# Designing a minibinder for a DUF2285 protein

An oily patch among charged side chains poses a mixed chemical problem. Covering nonpolar surface is generally favorable, but taking water away from a charge is costly unless a partner replaces it. This site on a DUF2285 domain-containing protein from Acetobacteraceae has both, with helices that set tryptophan, methionine and leucine beside arginine, lysine and aspartate.

Target sequence: MAPGRSEPFRDAEQAWFWTMSALAARREGARFTANQGKVGRPCEPDDVVKCLDQLYRRRRIDLVHARILRIWGERQMAPNPAHARERCDARLWREALGRLEWLLRAKGVVVS

Starting binder: MSKKLEKQIKQAKKEAKKYRKRFLKALKEYEESGGTFDFSSSDPPGNNISYNKLMSIFYIAELEELKEQRKKEKKENQ

Here is the predicted structure of the unmutated complex.
């Protein structure tokens, strides 16, 4: 078996971009094949989605966080706090990912 | 514009309802097959339970933002 059969993400931001890539492919009806010849991960995209849903149900994130995660996740880039128009988005992005990261570390999805 | 905003609201509501229906259908089918939906376990292959729920949440979030924009526009026009 190839090395890296299961490698945790470095942080929640990496995990979220990976998840959003899978969601974009699914929405367009394409098969998610991003793992072909690439590092295997210790979870499926839906496992990250479940973590986000848990945070939402427990009110650790709200609809504003969900909107920010979607917008910047679809762009595959983080909001830039150096840009005034993106500063509020950048704060919300870091809040949501920080809360997600804590949970993903507990589940072994993100490195401790 | 007001008409563009109302069209966006209508579309976001339609998408939220669509994904909510898909989520509830997928959940019902899984439970009828003897499964128990659990946030700590993977979705069954091909079921898309968690995906459809997240998509409904995304469109609800868009809808709420658009409603806030509509409220702000009405206030600015007074």
């Amino acid at each position: 078996m190839a090395p890296g059969r299961s490698e945790p993400f470095r942080d929640a931001e990496q995990a979220w971009f990976w998840t959003m890539s899978a969601l974009a492919a699914r929405r367009e009806g394409a098969r998610f094949t991003a793992n072909q010849g690439k590092v295997g991960r210790p979870c499926e995209p839906d496992d990250v989605v479940k973590c986000l849903d848990q945070l939402y149900r427990r009110r650790r994130i709200d609809l504003v966080h969900a909107r920010i995660l979607r917008i910047w996740g679809e762009r595959q880039m983080a909001p830039n706090p150096a840009h005034a128009r993106e500063r509020c988005d950048a704060r919300l992005w870091r809040e949501a990912l920080g809360r997600l990261e804590w949970l993903l570390r507990a589940k072994g999805v993100v490195v401790s | 514009m007001s008409k563009k905003l109302e069209k966006q609201i209508k579309q976001a509501k339609k998408e939220a309802k669509k994904y909510r229906k898909r989520f509830l259908k997928a959940l019902k089918e899984y439970e009828e097959s003897g499964g128990t939906f659990d946030f700590s376990s993977s979705d069954p292959p091909g079921n898309n339970i968690s995906y459809n729920k997240l998509m409904s949440i995304f469109y609800i979030a868009e809808l709420e933002e658009l409603k806030e924009q509509r409220k702000k526009e009405k206030k600015e026009n007074q």

All structures and outcomes here are computed predictions, and none has been checked by experiment. The 78-residue binder meets the target through a loop and its second helix. Each trial is compared with the reference, the best design so far, and residues belong to the binder unless marked as the target's.

1. Leu54 to Lys with Ala61 to Val is predicted to bind far more weakly. In the reference helix, Leu54 rests against target Val49, and Ala61 against target Leu63 and Arg67. The variant has no reliable pose. A buried charge or crowding could be responsible, but the two mutations cannot be separated.

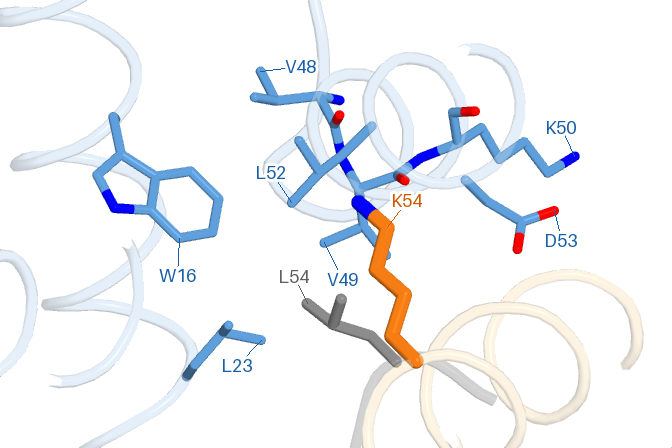
Leu54 to Lys, overlaid on the reference pose near target Trp16, Leu23 and Val49, with the old side chain gray, the new one orange and target residues blue. In every panel, a dashed line is a polar contact in that particular model; the text goes by what most predictions agree on, which may be fewer bonds.

2. Phe39 to Glu, in the loop, underperforms in silico. The ring grazes target Lys50, Asp53 and Arg57, while glutamate only brushes the lysine. Met55 gains packing against target Arg27, so the contacts offer no clear explanation.

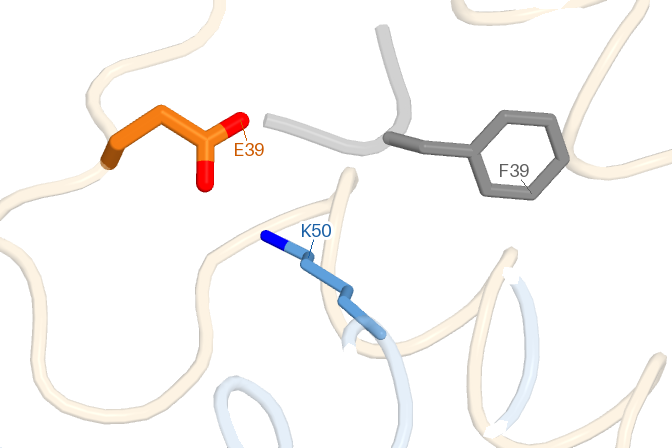
Phe39 to Glu beside target Lys50, with the old binder overlaid on the new pose.

3. Ser41 to Tyr lowers predicted affinity. This loop position loses its backbone hydrogen bond to target Lys50, and the ring finds no lasting partner. The loop may have trouble accommodating so large a side chain.

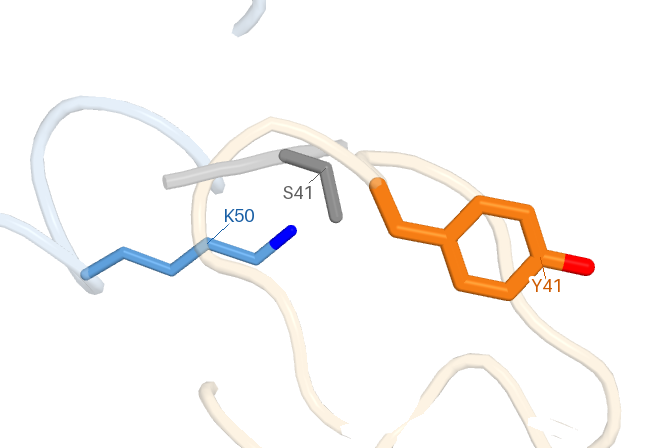
Ser41 to Tyr near target Lys50.

4. Ile60 to Val with Glu62 to Ile is expected to be a much weaker binder. On the reference helix, Ile60 touches target Leu63 and Glu62 forms a salt bridge with target Arg70. The variant cannot be placed with confidence, perhaps because of reduced packing, the missing charge or both.

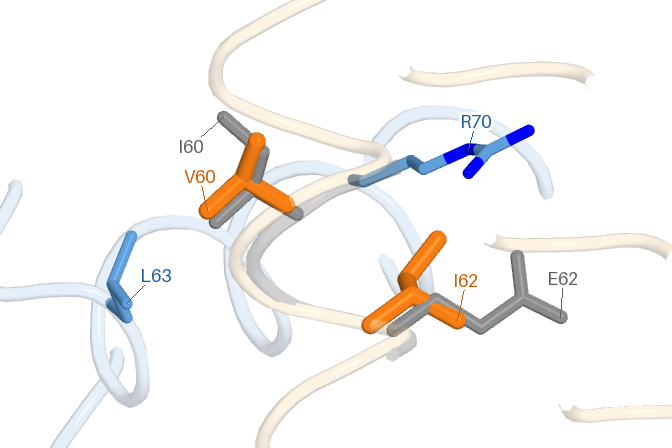
Ile60 to Val and Glu62 to Ile, overlaid on the reference pose near target Leu63 and Arg70.

5. Phe58 to Leu sharply lowers predicted affinity. The ring reaches from the helix to target Trp16, Met20, Ala66 and Arg70, and without it no dependable pose emerges. Leucine is also hydrophobic, which suggests that this pocket needs the size or flat shape of the ring.

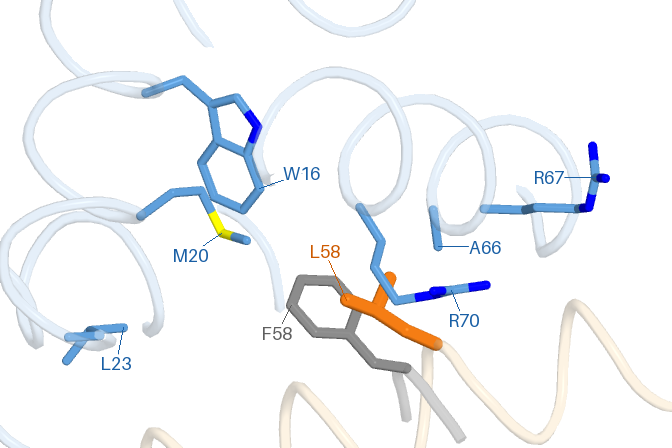
Phe58 to Leu among target Trp16, Met20, Ala66 and Arg70.

6. Phe39 to Asp with Lys53 to Leu underperforms badly in silico. Phe39 has only glancing contacts in the reference, while Lys53, on the helix, forms a salt bridge with target Asp53 that leucine cannot make. The variant's placement is uncertain, and either mutation could contribute.

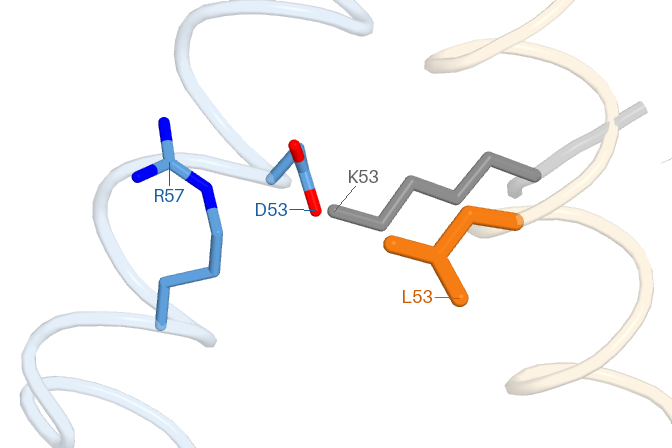
Lys53 to Leu near target Asp53 and Arg57.

7. Asp43 to Ala with Glu65 to Phe is predicted to bind more tightly, and both mutations enter the reference. In the loop, Asp43 pairs with target Lys50 but sits near the like charge of target Asp46; alanine engages neither. On the helix, Phe65 keeps the packing against target Arg67, which gains a salt bridge from Glu62. Less repulsion, a ring against arginine or both may explain the gain.

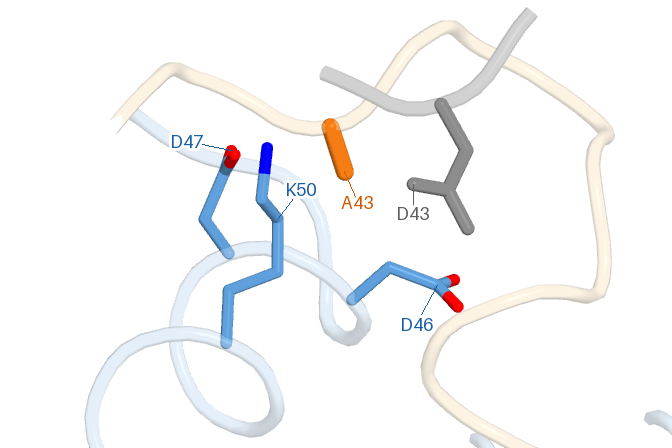
Asp43 to Ala near target Asp46, Asp47 and Lys50.

8. Lys53 to His with Met55 to Asp gives far lower predicted affinity. Histidine trades the salt bridge to target Asp53 for a hydrogen bond. Asp55 pairs with target Arg27, which methionine only skims, and Tyr51 adds packing against target Pro45 and Val49. Losing lysine's charge may outweigh these additions, though the new aspartate could carry its own cost.

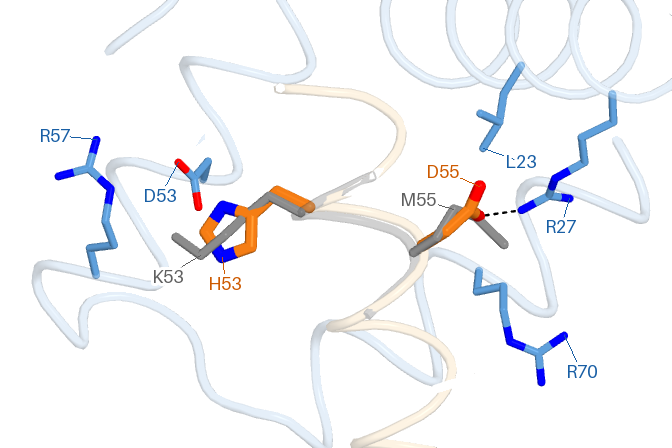
Lys53 to His and Met55 to Asp near target Arg27, Asp53 and Arg57.

9. Ser41 to Gly leaves predicted affinity about the same, so serine stays. In the current reference, Ser41 has no persistent contact, and glycine restores the backbone hydrogen bond to target Lys50. That bond seems to count for little, making bulk a likelier explanation for trial 3.

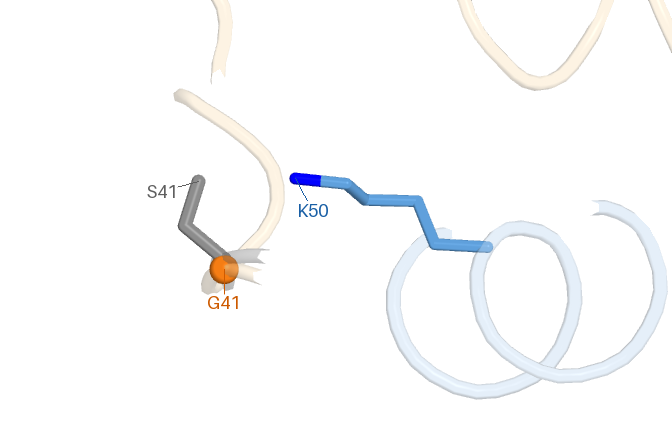
Ser41 to Gly beside target Lys50.

10. Ala43 to Tyr with Phe65 to Arg is expected to be a weaker binder. Tyrosine adds packing against target Asp46 and Lys50, and Ser50 and Leu54 also gain contacts. Arg65 still lies against target Arg67 but brings a like charge, and Glu62 loses its bridge to that residue. Repulsion is plausible, although neither mutation is tested alone.

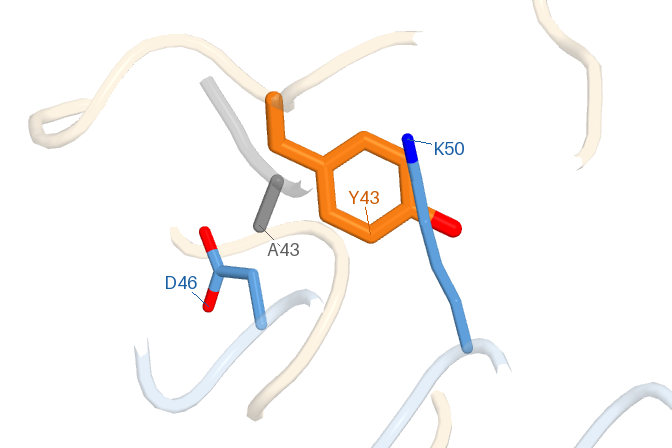
Ala43 to Tyr near target Asp46 and Lys50, with the old binder overlaid on the new pose.

11. Phe65 to Asp is predicted to bind much more weakly. Aspartate touches target Arg67 and forms a salt bridge with it, while Glu62 loses its own. The binder thus appears to give up a broad ring surface merely to exchange one ion pair for another. This single mutation shows that the choice at position 65 matters in the model.

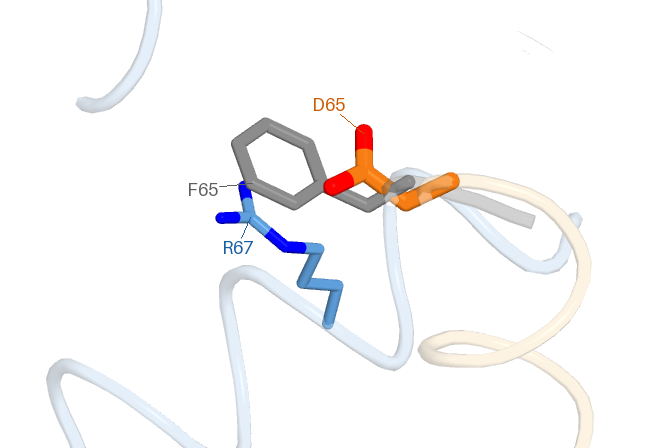
Phe65 to Asp beside target Arg67.

12. Met55 to Ile performs about as well as the reference in silico and is not kept. Methionine's faint contact with target Arg27 disappears, suggesting that it contributes little.

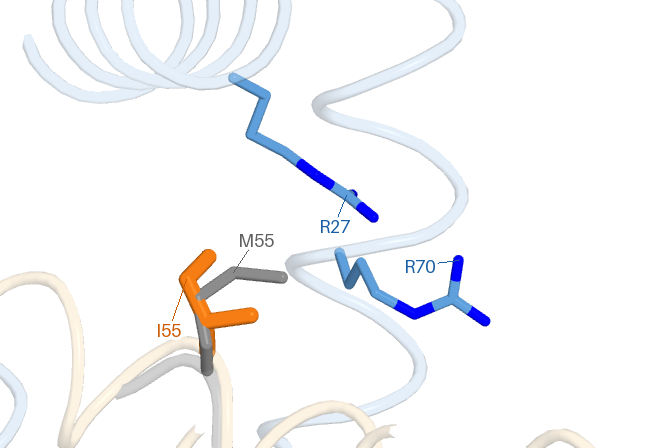
Met55 to Ile near target Arg27 and Arg70.

13. Tyr51 to Glu outperforms the reference in silico and is carried forward. Glutamate preserves this helix position's packing against target Leu23 and adds salt bridges to target Arg26 and Arg27. It probably suits the spot because its carbon stem covers the leucine while its charged tip reaches the arginines.

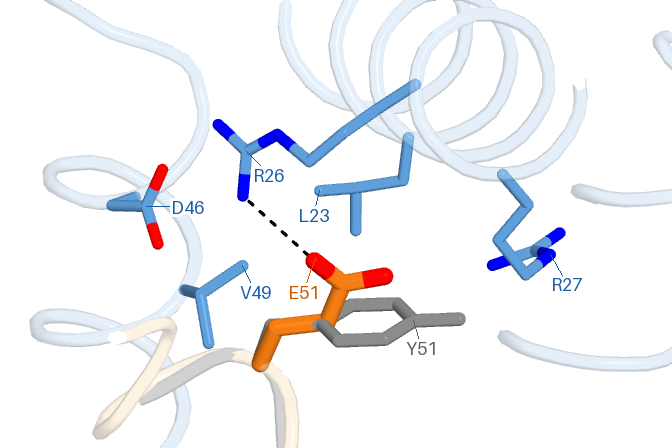
Tyr51 to Glu near target Leu23, Arg26 and Arg27.

14. Glu64 to Gln makes no appreciable difference to predicted affinity, and the reference stands. Both side chains lean on target Leu63 from the helix, so their similar shape seems to matter more than charge.

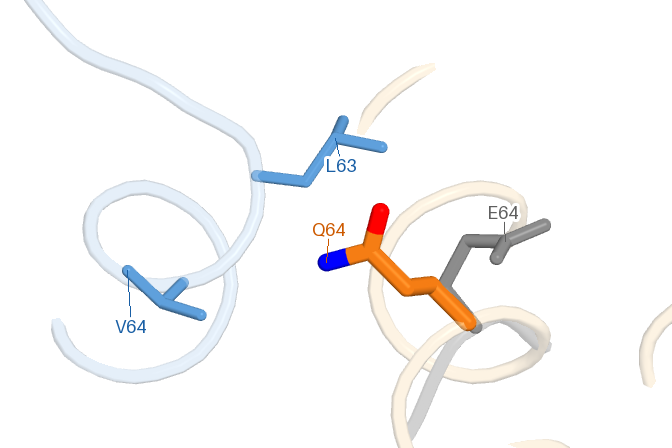
Glu64 to Gln near target Leu63 and Val64.

15. Ser50 to Ile is predicted to bind about as tightly and is not adopted. Serine hydrogen-bonds to target Asp46 and touches target Val49; isoleucine packs against both, plus target Lys50 and Asp53. Farther along the helix, Glu62 switches from target Arg67 to target Arg70, and Glu64 leaves target Leu63. The gains and losses may cancel.

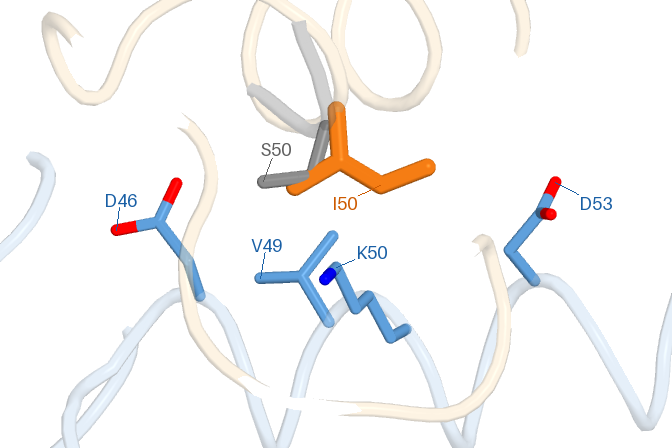
Ser50 to Ile among target Asp46, Val49, Lys50 and Asp53.

16. Asn47 to Arg with Glu64 to Gln roughly matches the reference in silico, and neither is kept. Loop residue Asn47 has no stable partner, whereas arginine reaches target Asp46 and Arg26, whose positive charge may offset the added packing. Gln64 again keeps the contact with target Leu63.

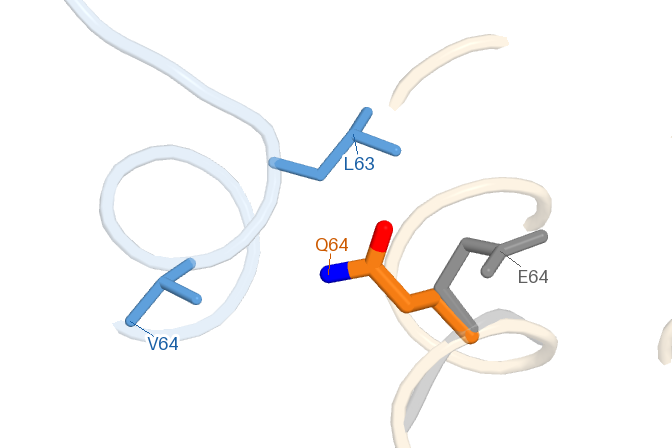
Glu64 to Gln beside target Leu63 and Val64.

17. Lys53 to Tyr is expected to be a weaker binder. Tyrosine packs against target Val49 and Asp53, but a hydrogen bond replaces the salt bridge to the latter. Phe58 also loses target Ala66, and Tyr59 loses its hydrogen bond and packing with target Arg70. As in trials 6 and 8, the missing positive charge is a plausible cost.

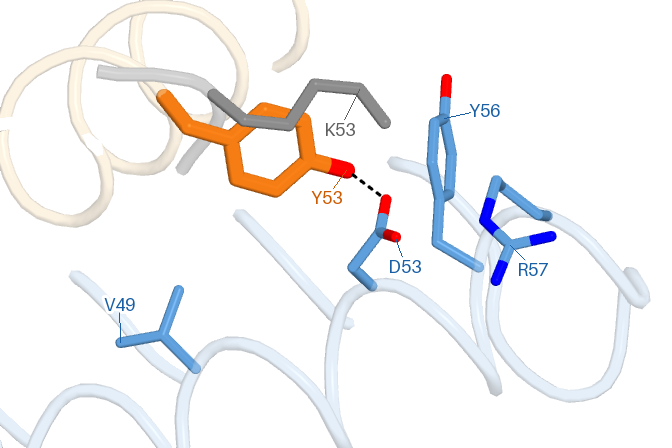
Lys53 to Tyr near target Val49, Asp53, Tyr56 and Arg57.

18. With Ile57 to Tyr, predicted affinity is lower. Tyrosine retains the packing against target Tyr56 and adds a hydrogen bond to target Asp53. However, Phe58 again parts from target Ala66, and Tyr59 from target Arg70, although Glu62 gains a bridge to that arginine. The larger ring may shift how the helix sits.

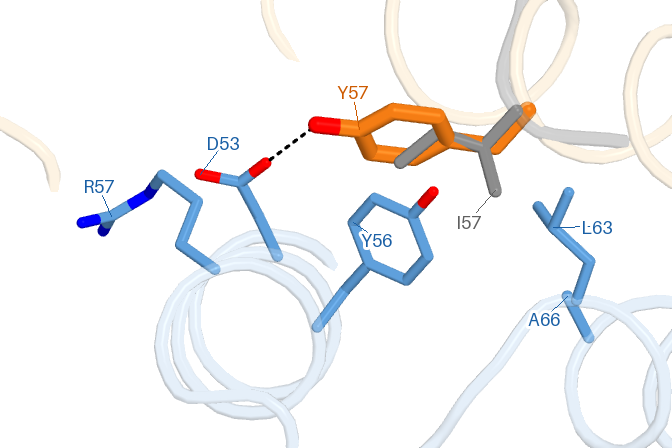
Ile57 to Tyr near target Asp53, Tyr56 and Ala66.

19. Ser40 to Asp with Asn47 to Arg leaves predicted affinity essentially unchanged, so the reference stays. Ser40 just grazes target Lys107, while aspartate forms salt bridges with target Arg57 and Arg58. Arg47 again meets the like-charged target Arg26. Ala43 and Pro45 gain contacts with target Lys50, and Ser50 loses target Val49. Ion pairs on a loop may barely repay the cost of displacing water.

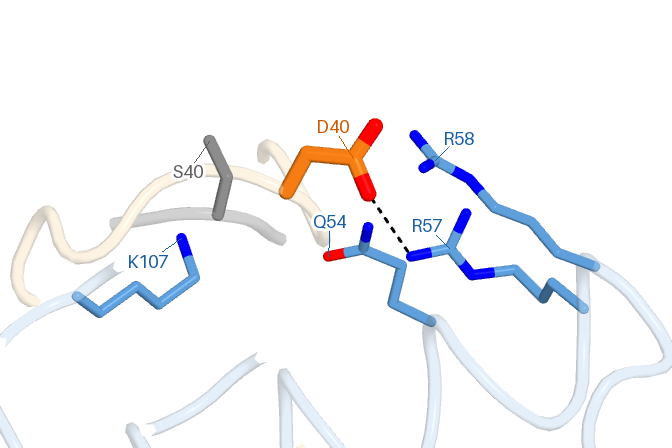
Ser40 to Asp near target Arg57, Arg58 and Lys107.

The best design overall comes from trial 13. It carries Asp43 to Ala, Tyr51 to Glu and Glu65 to Phe, has a confidently modelled interface, and is predicted to bind more tightly than the starting binder.

Final binder: MSKKLEKQIKQAKKEAKKYRKRFLKALKEYEESGGTFDFSSSAPPGNNISENKLMSIFYIAELEFLKEQRKKEKKENQ

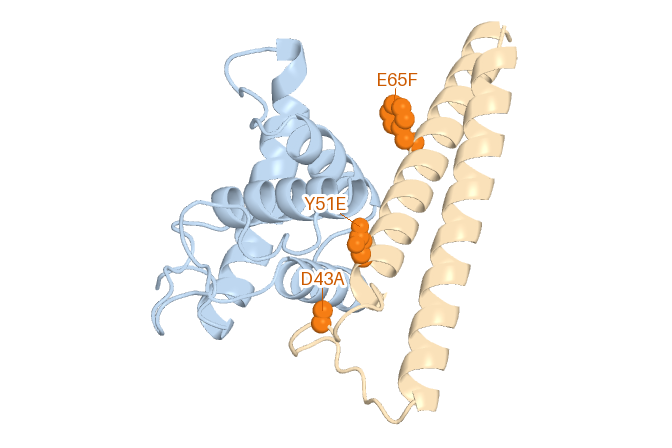
The final complex, with the target pale blue, the binder pale orange and the side chains that differ from the start as orange spheres.

The predictions favor a helix with a closely fitted nonpolar face. Phe58 is its clearest anchor, with a ring against target Trp16, Met20, Ala66 and Arg70 that leucine cannot replace. Isoleucine suits position 57 better than tyrosine. Leu54, Ile60 and Ala61 complete the face, though they are mutated only in paired trials.

Around that face, the predictions favor glutamate at 51 for target Arg26 and Arg27, lysine at 53 for target Asp53, and phenylalanine at 65 against target Arg67. Tyr59 and Glu62 supply further partners for the target's arginines. In the loop, a small neutral residue at 43 may help, but its effect is never isolated.

The modelled results argue against bulk at 41, an acid at 39, a charge at 65, and mutations that loosen Phe58 and Tyr59. They also caution against adding salt bridges for their own sake: the clearest predicted gain from new ion pairs comes where the existing packing is preserved.